# Editing a minibinder against CpxR

The target is the response regulatory domain of Escherichia coli CpxR: KILLVDDDRELTSLLKELLEMEGFNVIVAHDGEQALDLLDDSIDLLLLDVMMPKKNGIDTLKALRQTHQTPVIMLTARGSELDRVLGLELGADDYLPKPFNDRELVARIRAIL

The starting binder has 63 residues: NEERRRRKRRRILMLRIQIKMARRYLRRLRRKRRRSAEDEEDIRFYERHIVEAERELRAVLAQ

Predicted structure:
Amino acid sequence: KILLVDDDRELTSLLKELLEMEGFNVIVAHDGEQALDLLDDSIDLLLLDVMMPKKNGIDTLKALRQTHQTPVIMLTARGSELDRVLGLELGADDYLPKPFNDRELVARIRAIL
Amino acid sequence: NEERRRRKRRRILMLRIQIKMARRYLRRLRRKRRRSAEDEEDIRFYERHIVEAERELRAVLAQ
């Protein structure tokens, strides 16, 4: 079961459909607070967007790591090496730079699960 | 054929995802007060990527 965290409703709808076609169960949170409300023991992996406008993904990861150790893949912009280093230091399990393809996303998910 | 339809749908989804993400990041780069040479290079990269992805999406939808 995957928790997808991103404030873009069109993007989350597209990603949810793609991942469901690959056999994953996906639920969506549109901000870090909603993600914390939805996160429980049934969630096997978080996909967390670094670029969220109200509270960036790094701040969300910090908040989540105070109470949870659920695996996290951060979705980041091309060339955001500093965000990648900070995310890994804060407990992200992997980063996936944008643009990515479906094979890359699915492969990284399967590697963590 | 059902497998062929699923591959087509997956490709459409991935192209739409790539365009959406590229546009979002491009907007953020364009709003920066101070842009590095890497930022300017990334802007050109995403501009080309969007054009190419939109062209490919149109071609797939026409099939």
């Amino acid at each position: 079961k995957i928790l997808l965290v991103d404030d873009d409703r069109e993007l989350t709808s597209l990603l949810k459909e793609l991942l469901e076609m690959e056999g994953f169960n996906v639920i969506v949170a549109h901000d870090g607070e909603q993600a914390l409300d939805l996160l429980d023991d049934s969630i096997d992996l978080l996909l967390l967007d670094v670029m969220m406008p109200k509270k960036n993904g790094i701040d969300t990861l910090k908040a989540l790591r105070q109470t949870h150790q659920t695996p996290v893949i951060m979705l980041t912009a091309r060339g955001s090496e500093l965000d990648r280093v900070l995310g890994l230091e804060l407990g992200a399990d992997d980063y996936l730079p944008k643009p990515f393809n479906d094979r890359e996303l699915v492969a990284r998910i399967r590697a963590i699960l | 054929n059902e497998e062929r339809r699923r591959r087509k749908r997956r490709r459409i989804l991935m192209l739409r995802i790539q365009i959406k993400m590229a546009r979002r990041y491009l907007r953020r780069l364009r709003r920066k007060r101070r842009r590095s040479a890497e930022d300017e290079e990334d802007i050109r990269f995403y501009e080309r990527h969007i054009v190419e992805a939109e062209r490919e999406l149109r071609a797939v939808l026409a099939q």

The site spans a leucine-rich target helix (Leu11, Leu14, Leu15, Leu18), an acidic cluster (Asp6, Asp7, Asp8, Asp49) and loops around Arg78 and Pro99. All structures and outcomes here are computed, with no experiment behind them. Each mutant is compared with the baseline, the best design so far.

## 1. Gln18Met and Tyr46Val

Binder Gln18 hydrogen-bonds to the target backbone at Phe100, and binder Tyr46 at Arg78 and Lys98. Is this mutant a better, worse or equivalent binder?

Worse, by prediction. Met18 only rests against target Phe100, and Val46 makes no lasting contact. Losing backbone hydrogen bonds probably costs, though neither edit is isolated.

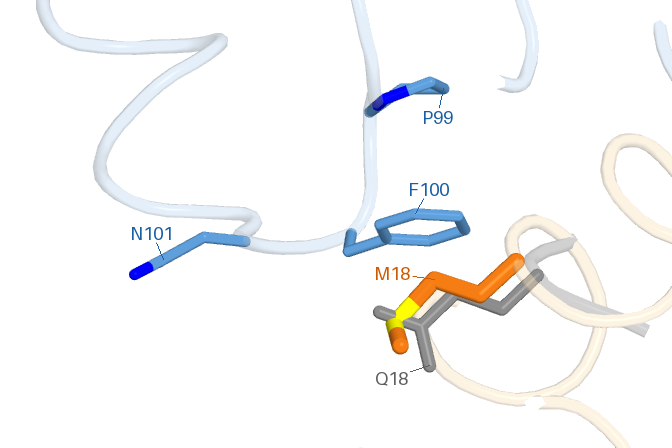
Gln18Met near target Pro99, Phe100 and Asn101, with the old side chain gray, the new orange and target residues blue. Each close-up shows one of several predicted models, with close polar atoms joined by dashes; the description keeps to bonds found in a majority of the models.

## 2. Arg24Lys and Phe45Asp

Binder Arg24 pairs with target Asp6, Asp7 and Asp49, while Phe45 lies against target Arg78 and Pro99. Would these edits hurt binding?

No real effect is predicted. Lys24 keeps the salt bridges. Asp45 bridges to target Arg78 as binder Asp42 lets go, perhaps an even trade.

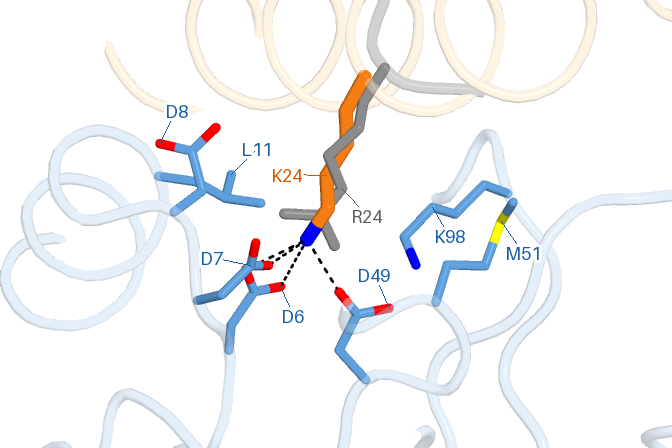
Arg24Lys near target Asp6, Asp7 and Asp49.

## 3. Arg9Leu and Ile12Met

Binder Arg9 pairs with target Glu17 and touches target Met21; Ile12 has no lasting contact. Does this mutant outperform the baseline?

No, they are predicted to perform alike. Leu9 loses the salt bridge but still touches target Met21, and Met12 stays unengaged.

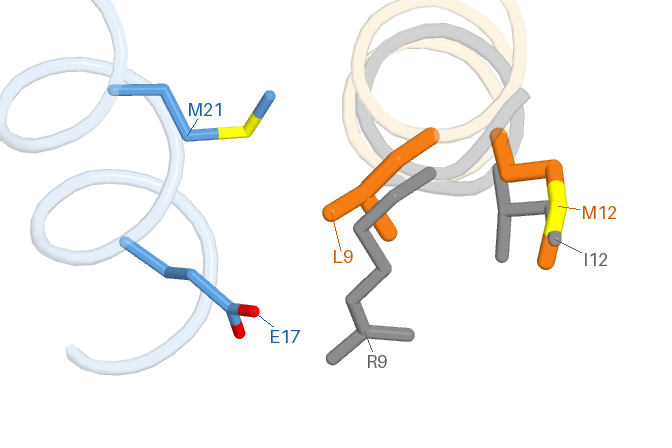
Arg9Leu and Ile12Met with target Glu17 and Met21.

## 4. Arg9Leu

Does replacing only binder Arg9, the partner of target Glu17 and Met21, gain or lose affinity?

Neither; predicted affinity is conserved. Leucine again keeps just the contact with target Met21, suggesting that the salt bridge is dispensable.

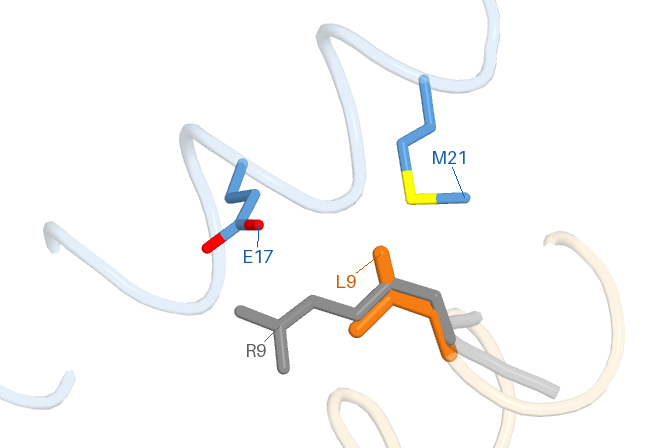
Arg9Leu beside target Glu17 and Met21.

## 5. Arg10Lys and Lys20Arg

Binder Arg10 meets target Leu18, Glu22 and Asp102; Lys20 meets target Asp8, Glu10 and Leu11. If both are changed, does binding suffer?

No, predicted binding improves, and both edits enter the baseline. Lys10 trades target Asp102 for packing against target Met21. Arg20 keeps the salt bridges and adds packing against target Asp8. Either adjustment could be responsible.

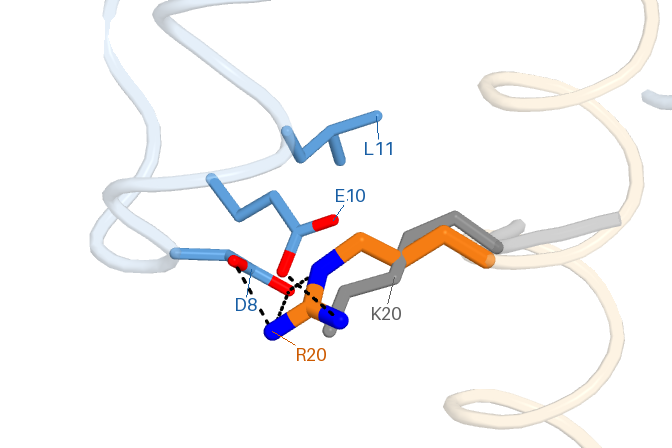
Lys20Arg beside target Asp8, Glu10 and Leu11.

## 6. Lys10Arg and Gln18Met

Binder Lys10 contacts target Leu18, Met21 and Glu22; Gln18 contacts target Pro99 and Phe100. Are these edits likely to hurt the interaction?

Yes, they are predicted to. Arg10 regains target Asp102, but Met18 and binder Tyr46 lack the baseline's hydrogen bonds to the target backbone. Met18's new backbone bond to target Lys98 apparently cannot compensate.

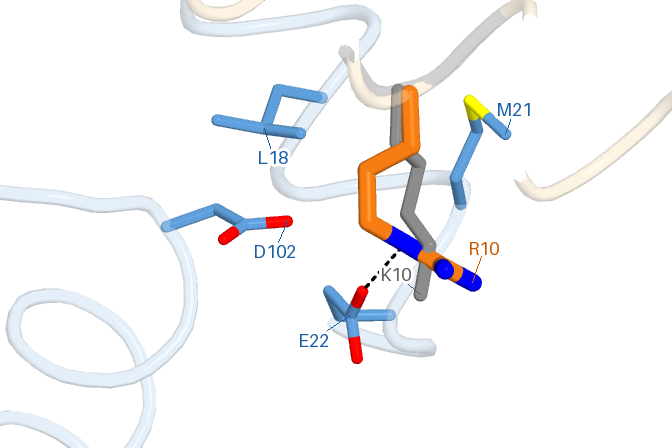
Lys10Arg among target Leu18, Met21, Glu22 and Asp102.

## 7. Phe45Trp

Binder Phe45 rests on target Arg78 and Pro99. Does tryptophan outperform it?

No, it probably underperforms in the prediction. Trp45 keeps both partners, but binder Tyr46 loses its hydrogen bond to target Lys98, so the larger ring may disturb its neighbor.

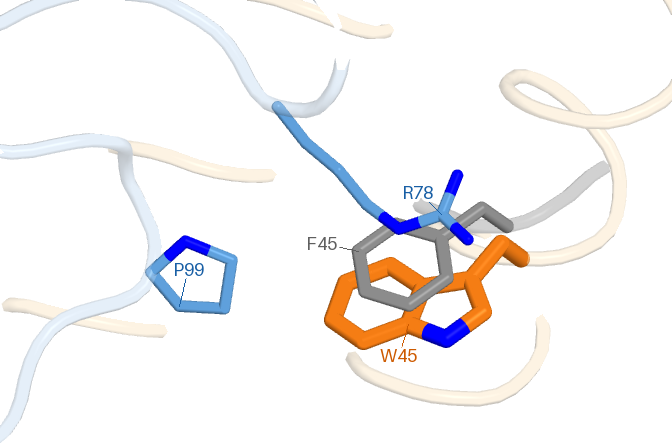
Phe45Trp beside target Arg78 and Pro99.

## 8. Met21Gln

The binder's Met21 sits against target Leu11, Lys98 and Phe100. Does glutamine gain or lose affinity?

It gains predicted affinity and joins the baseline. The partners are unchanged, so contacts alone do not explain this. A polar amide may better suit the charged surroundings of target Lys98.

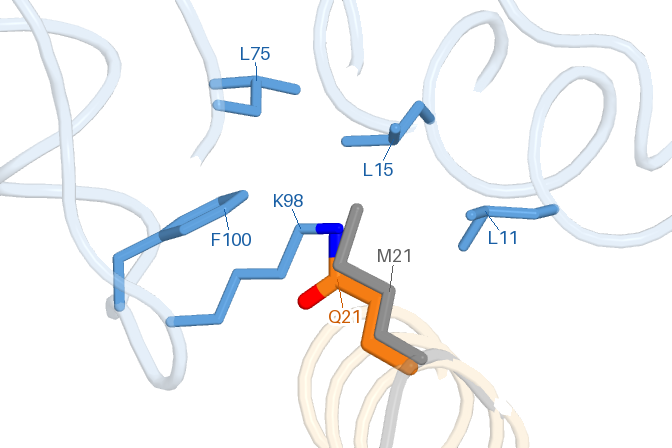
Met21Gln among target Leu11, Lys98 and Phe100.

## 9. Ile17Phe

Binder Ile17 nestles among target Leu11, Leu14, Leu15 and Leu18. Is phenylalanine better, worse or equivalent?

It makes a worse predicted binder. The ring swaps target Leu18 for Phe100, which binder Gln21 no longer touches. It may be too bulky for this patch.

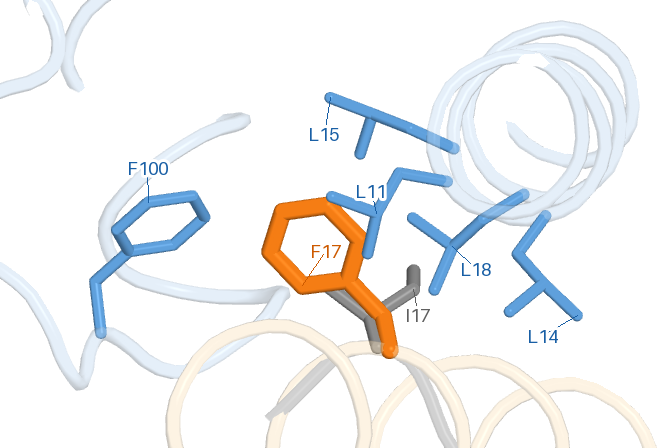
Ile17Phe among target Leu11, Leu14, Leu15, Leu18 and Phe100.

## 10. Lys10Tyr and Ile17Leu

Binder Lys10 pairs with target Glu22, and Ile17 covers the target's leucines. Would these edits hurt binding?

Yes, they are predicted to hurt badly. Tyr10 replaces the salt bridge with hydrogen bonds to target Glu22 and Asp102. Leu17 keeps its partners, but binder Met14 leaves target Phe100 and Asn101. Lost charge, altered branching or both could be responsible.

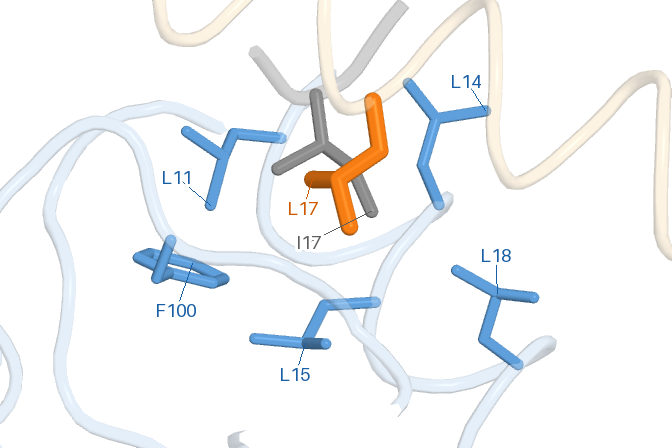
Ile17Leu among target Leu11, Leu14, Leu15 and Leu18.

## 11. Gln21Asn and Tyr46Trp

Binder Gln21 touches target Leu11, Lys98 and Phe100, while Tyr46 hydrogen-bonds to the target backbone. With these edits, does binding suffer?

Yes, predicted binding suffers. The shorter Asn21 hydrogen-bonds to target Lys98 but misses Phe100, and Trp46 packs without the backbone bonds. Either loss may matter.

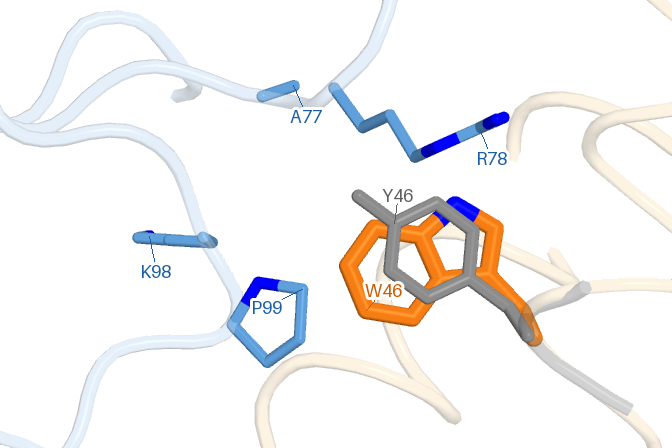
Tyr46Trp near target Arg78, Lys98 and Pro99.

## 12. Lys10Arg and Tyr25Glu

Binder Lys10 meets target Leu18, Met21 and Glu22; Tyr25 lies on target Met51 and Ala77. Is this pair of edits likely to hurt?

Yes, slightly, by prediction. Arg10 again exchanges target Met21 for Asp102, while Glu25 leaves target Met51 and pairs with target Lys98. The added salt bridges may not repay the lost packing.

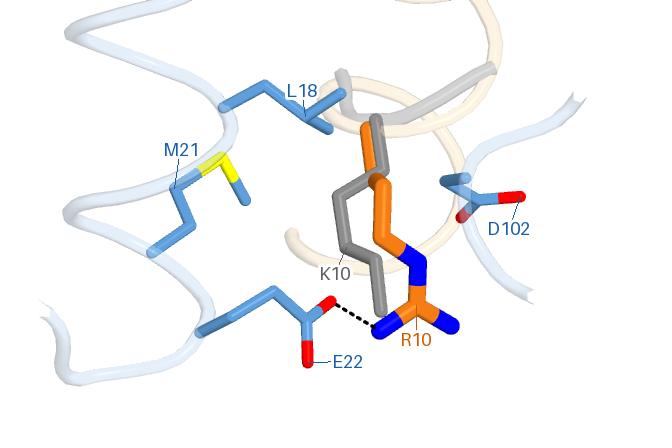
Lys10Arg near target Leu18, Met21, Glu22 and Asp102.

## 13. Gln21Glu

Binder Gln21 lies against target Leu11, Lys98 and Phe100. Is glutamate better, worse or equivalent?

Equivalent, as computed. Glu21 keeps those contacts and adds a salt bridge to target Lys98, perhaps offset by the acidic cluster nearby.

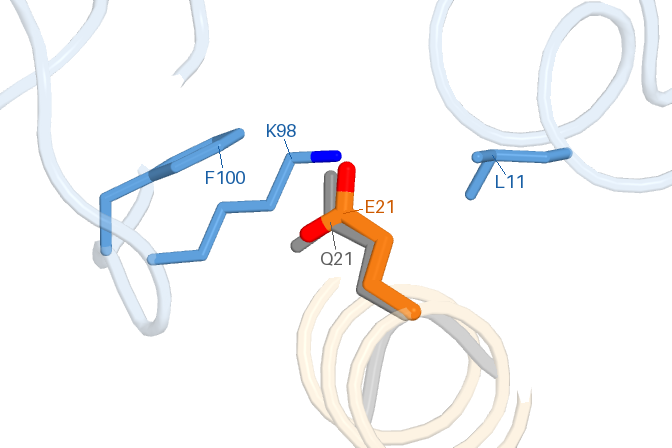
Gln21Glu among target Leu11, Lys98 and Phe100.

## 14. Arg20Lys

Binder Arg20 engages target Asp8, Glu10 and Leu11. Would restoring lysine hurt binding?

No real effect is expected, and Arg20 stays. Lysine makes the same contacts, which suggests that Arg10Lys supplies the gain in mutant 5, although the baseline has since changed.

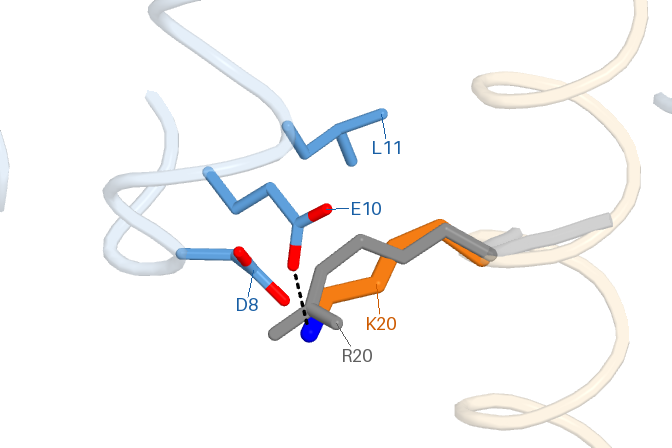
Arg20Lys beside target Asp8, Glu10 and Leu11.

## 15. Asp39Glu

Asp39, on the binder's second helix, has no lasting target contact. Does glutamate outperform it?

Yes, slightly in the prediction, and the edit is kept. Glu39 is also unengaged. Binder Glu38 now touches target Gly79, so any benefit is probably indirect.

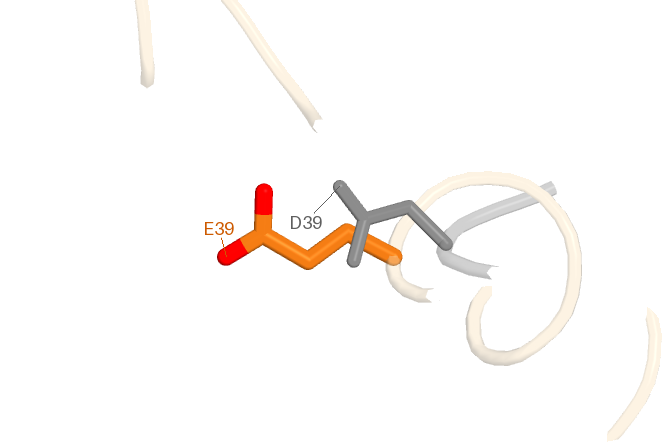
Asp39Glu, with no target residue near enough to draw.

## 16. Asp42Glu

Binder Asp42 forms a salt bridge with target Arg78. Does lengthening it gain or lose affinity?

Neither; modelled affinity holds. Glu42 keeps the bridge and leans on target Arg78 as binder Tyr46 stops doing so. Either acid seems to serve.

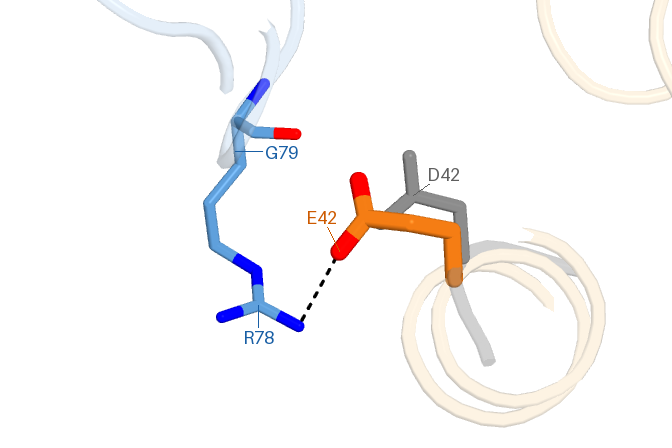
Asp42Glu near target Arg78 and Gly79.

## 17. Leu13Asn

Binder Leu13 presses against target Glu17 and Leu18. If it becomes asparagine, does binding suffer?

Yes, predicted binding suffers greatly. Asn13 merely grazes target Leu14, the binder shifts, and its Arg9 and Lys10 lose contacts. Leucine probably provides a hydrophobic anchor that a small amide cannot.

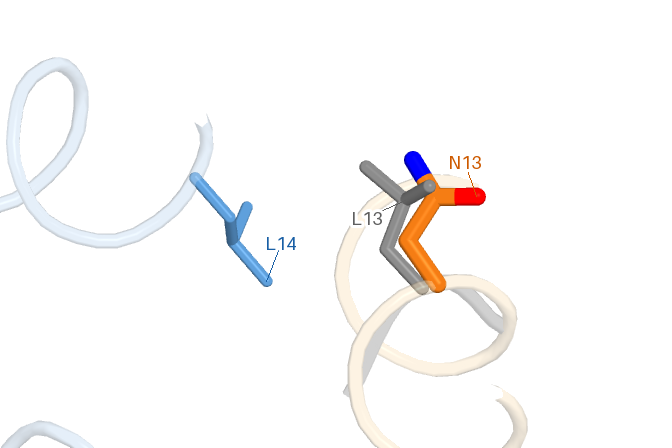
Leu13Asn near target Leu14, with the old binder overlaid on the new pose.

## 18. Arg20Leu and Gln21Trp

Binder Arg20 pairs with target Asp8 and Glu10; Gln21 touches target Leu11, Lys98 and Phe100. Are these edits likely to hurt?

Yes, they are predicted to. Leu20 forfeits the salt bridges. Trp21 additionally reaches target Leu15 and Asp49, but binder Arg28 leaves target Met51. Lost charge and added bulk are both plausible causes.

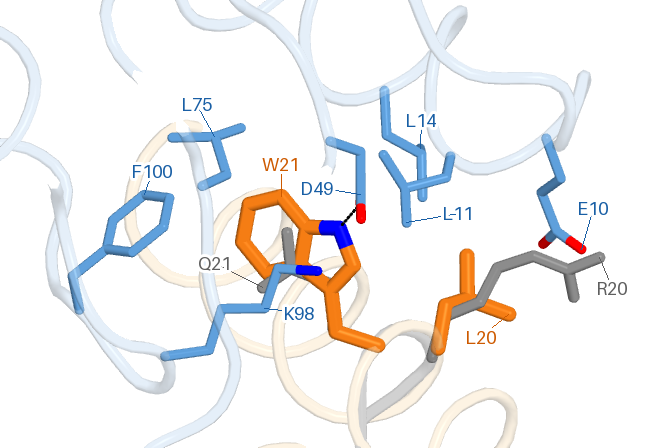
Arg20Leu and Gln21Trp near target Glu10, Leu11, Asp49 and Lys98.

## What this target wants

The best design carries Arg10Lys, Lys20Arg, Met21Gln and Asp39Glu. It is predicted to bind far better than the start, with moderate confidence in the interface.

Its sequence is: NEERRRRKRKRILMLRIQIRQARRYLRRLRRKRRRSAEEEEDIRFYERHIVEAERELRAVLAQ

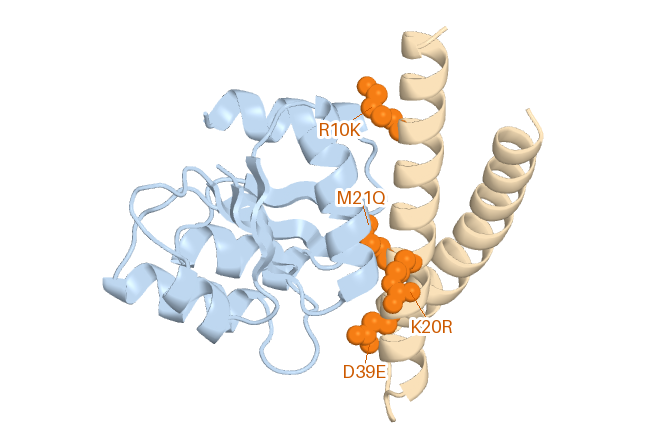
The final complex, with the target pale blue, the binder pale orange and changed side chains as orange spheres.

The predictions favor aliphatic side chains, binder Leu13 and Ile17, on the target's leucine-rich helix. Along the same binder helix, they appear to prefer lysine at 10, accept lysine or arginine at 20 and 24 facing the target's acids, and favor glutamine or glutamate at 21. Binder Gln18 and Tyr46 seem worth keeping for their hydrogen bonds to the target backbone, though that evidence comes from paired edits. Binder positions 9, 12 and 42 tolerate the changes tried.

The predictions argue against a small polar residue at 13, an aromatic ring at 17 and probably a larger ring at 45. An extra salt bridge alone need not improve predicted binding.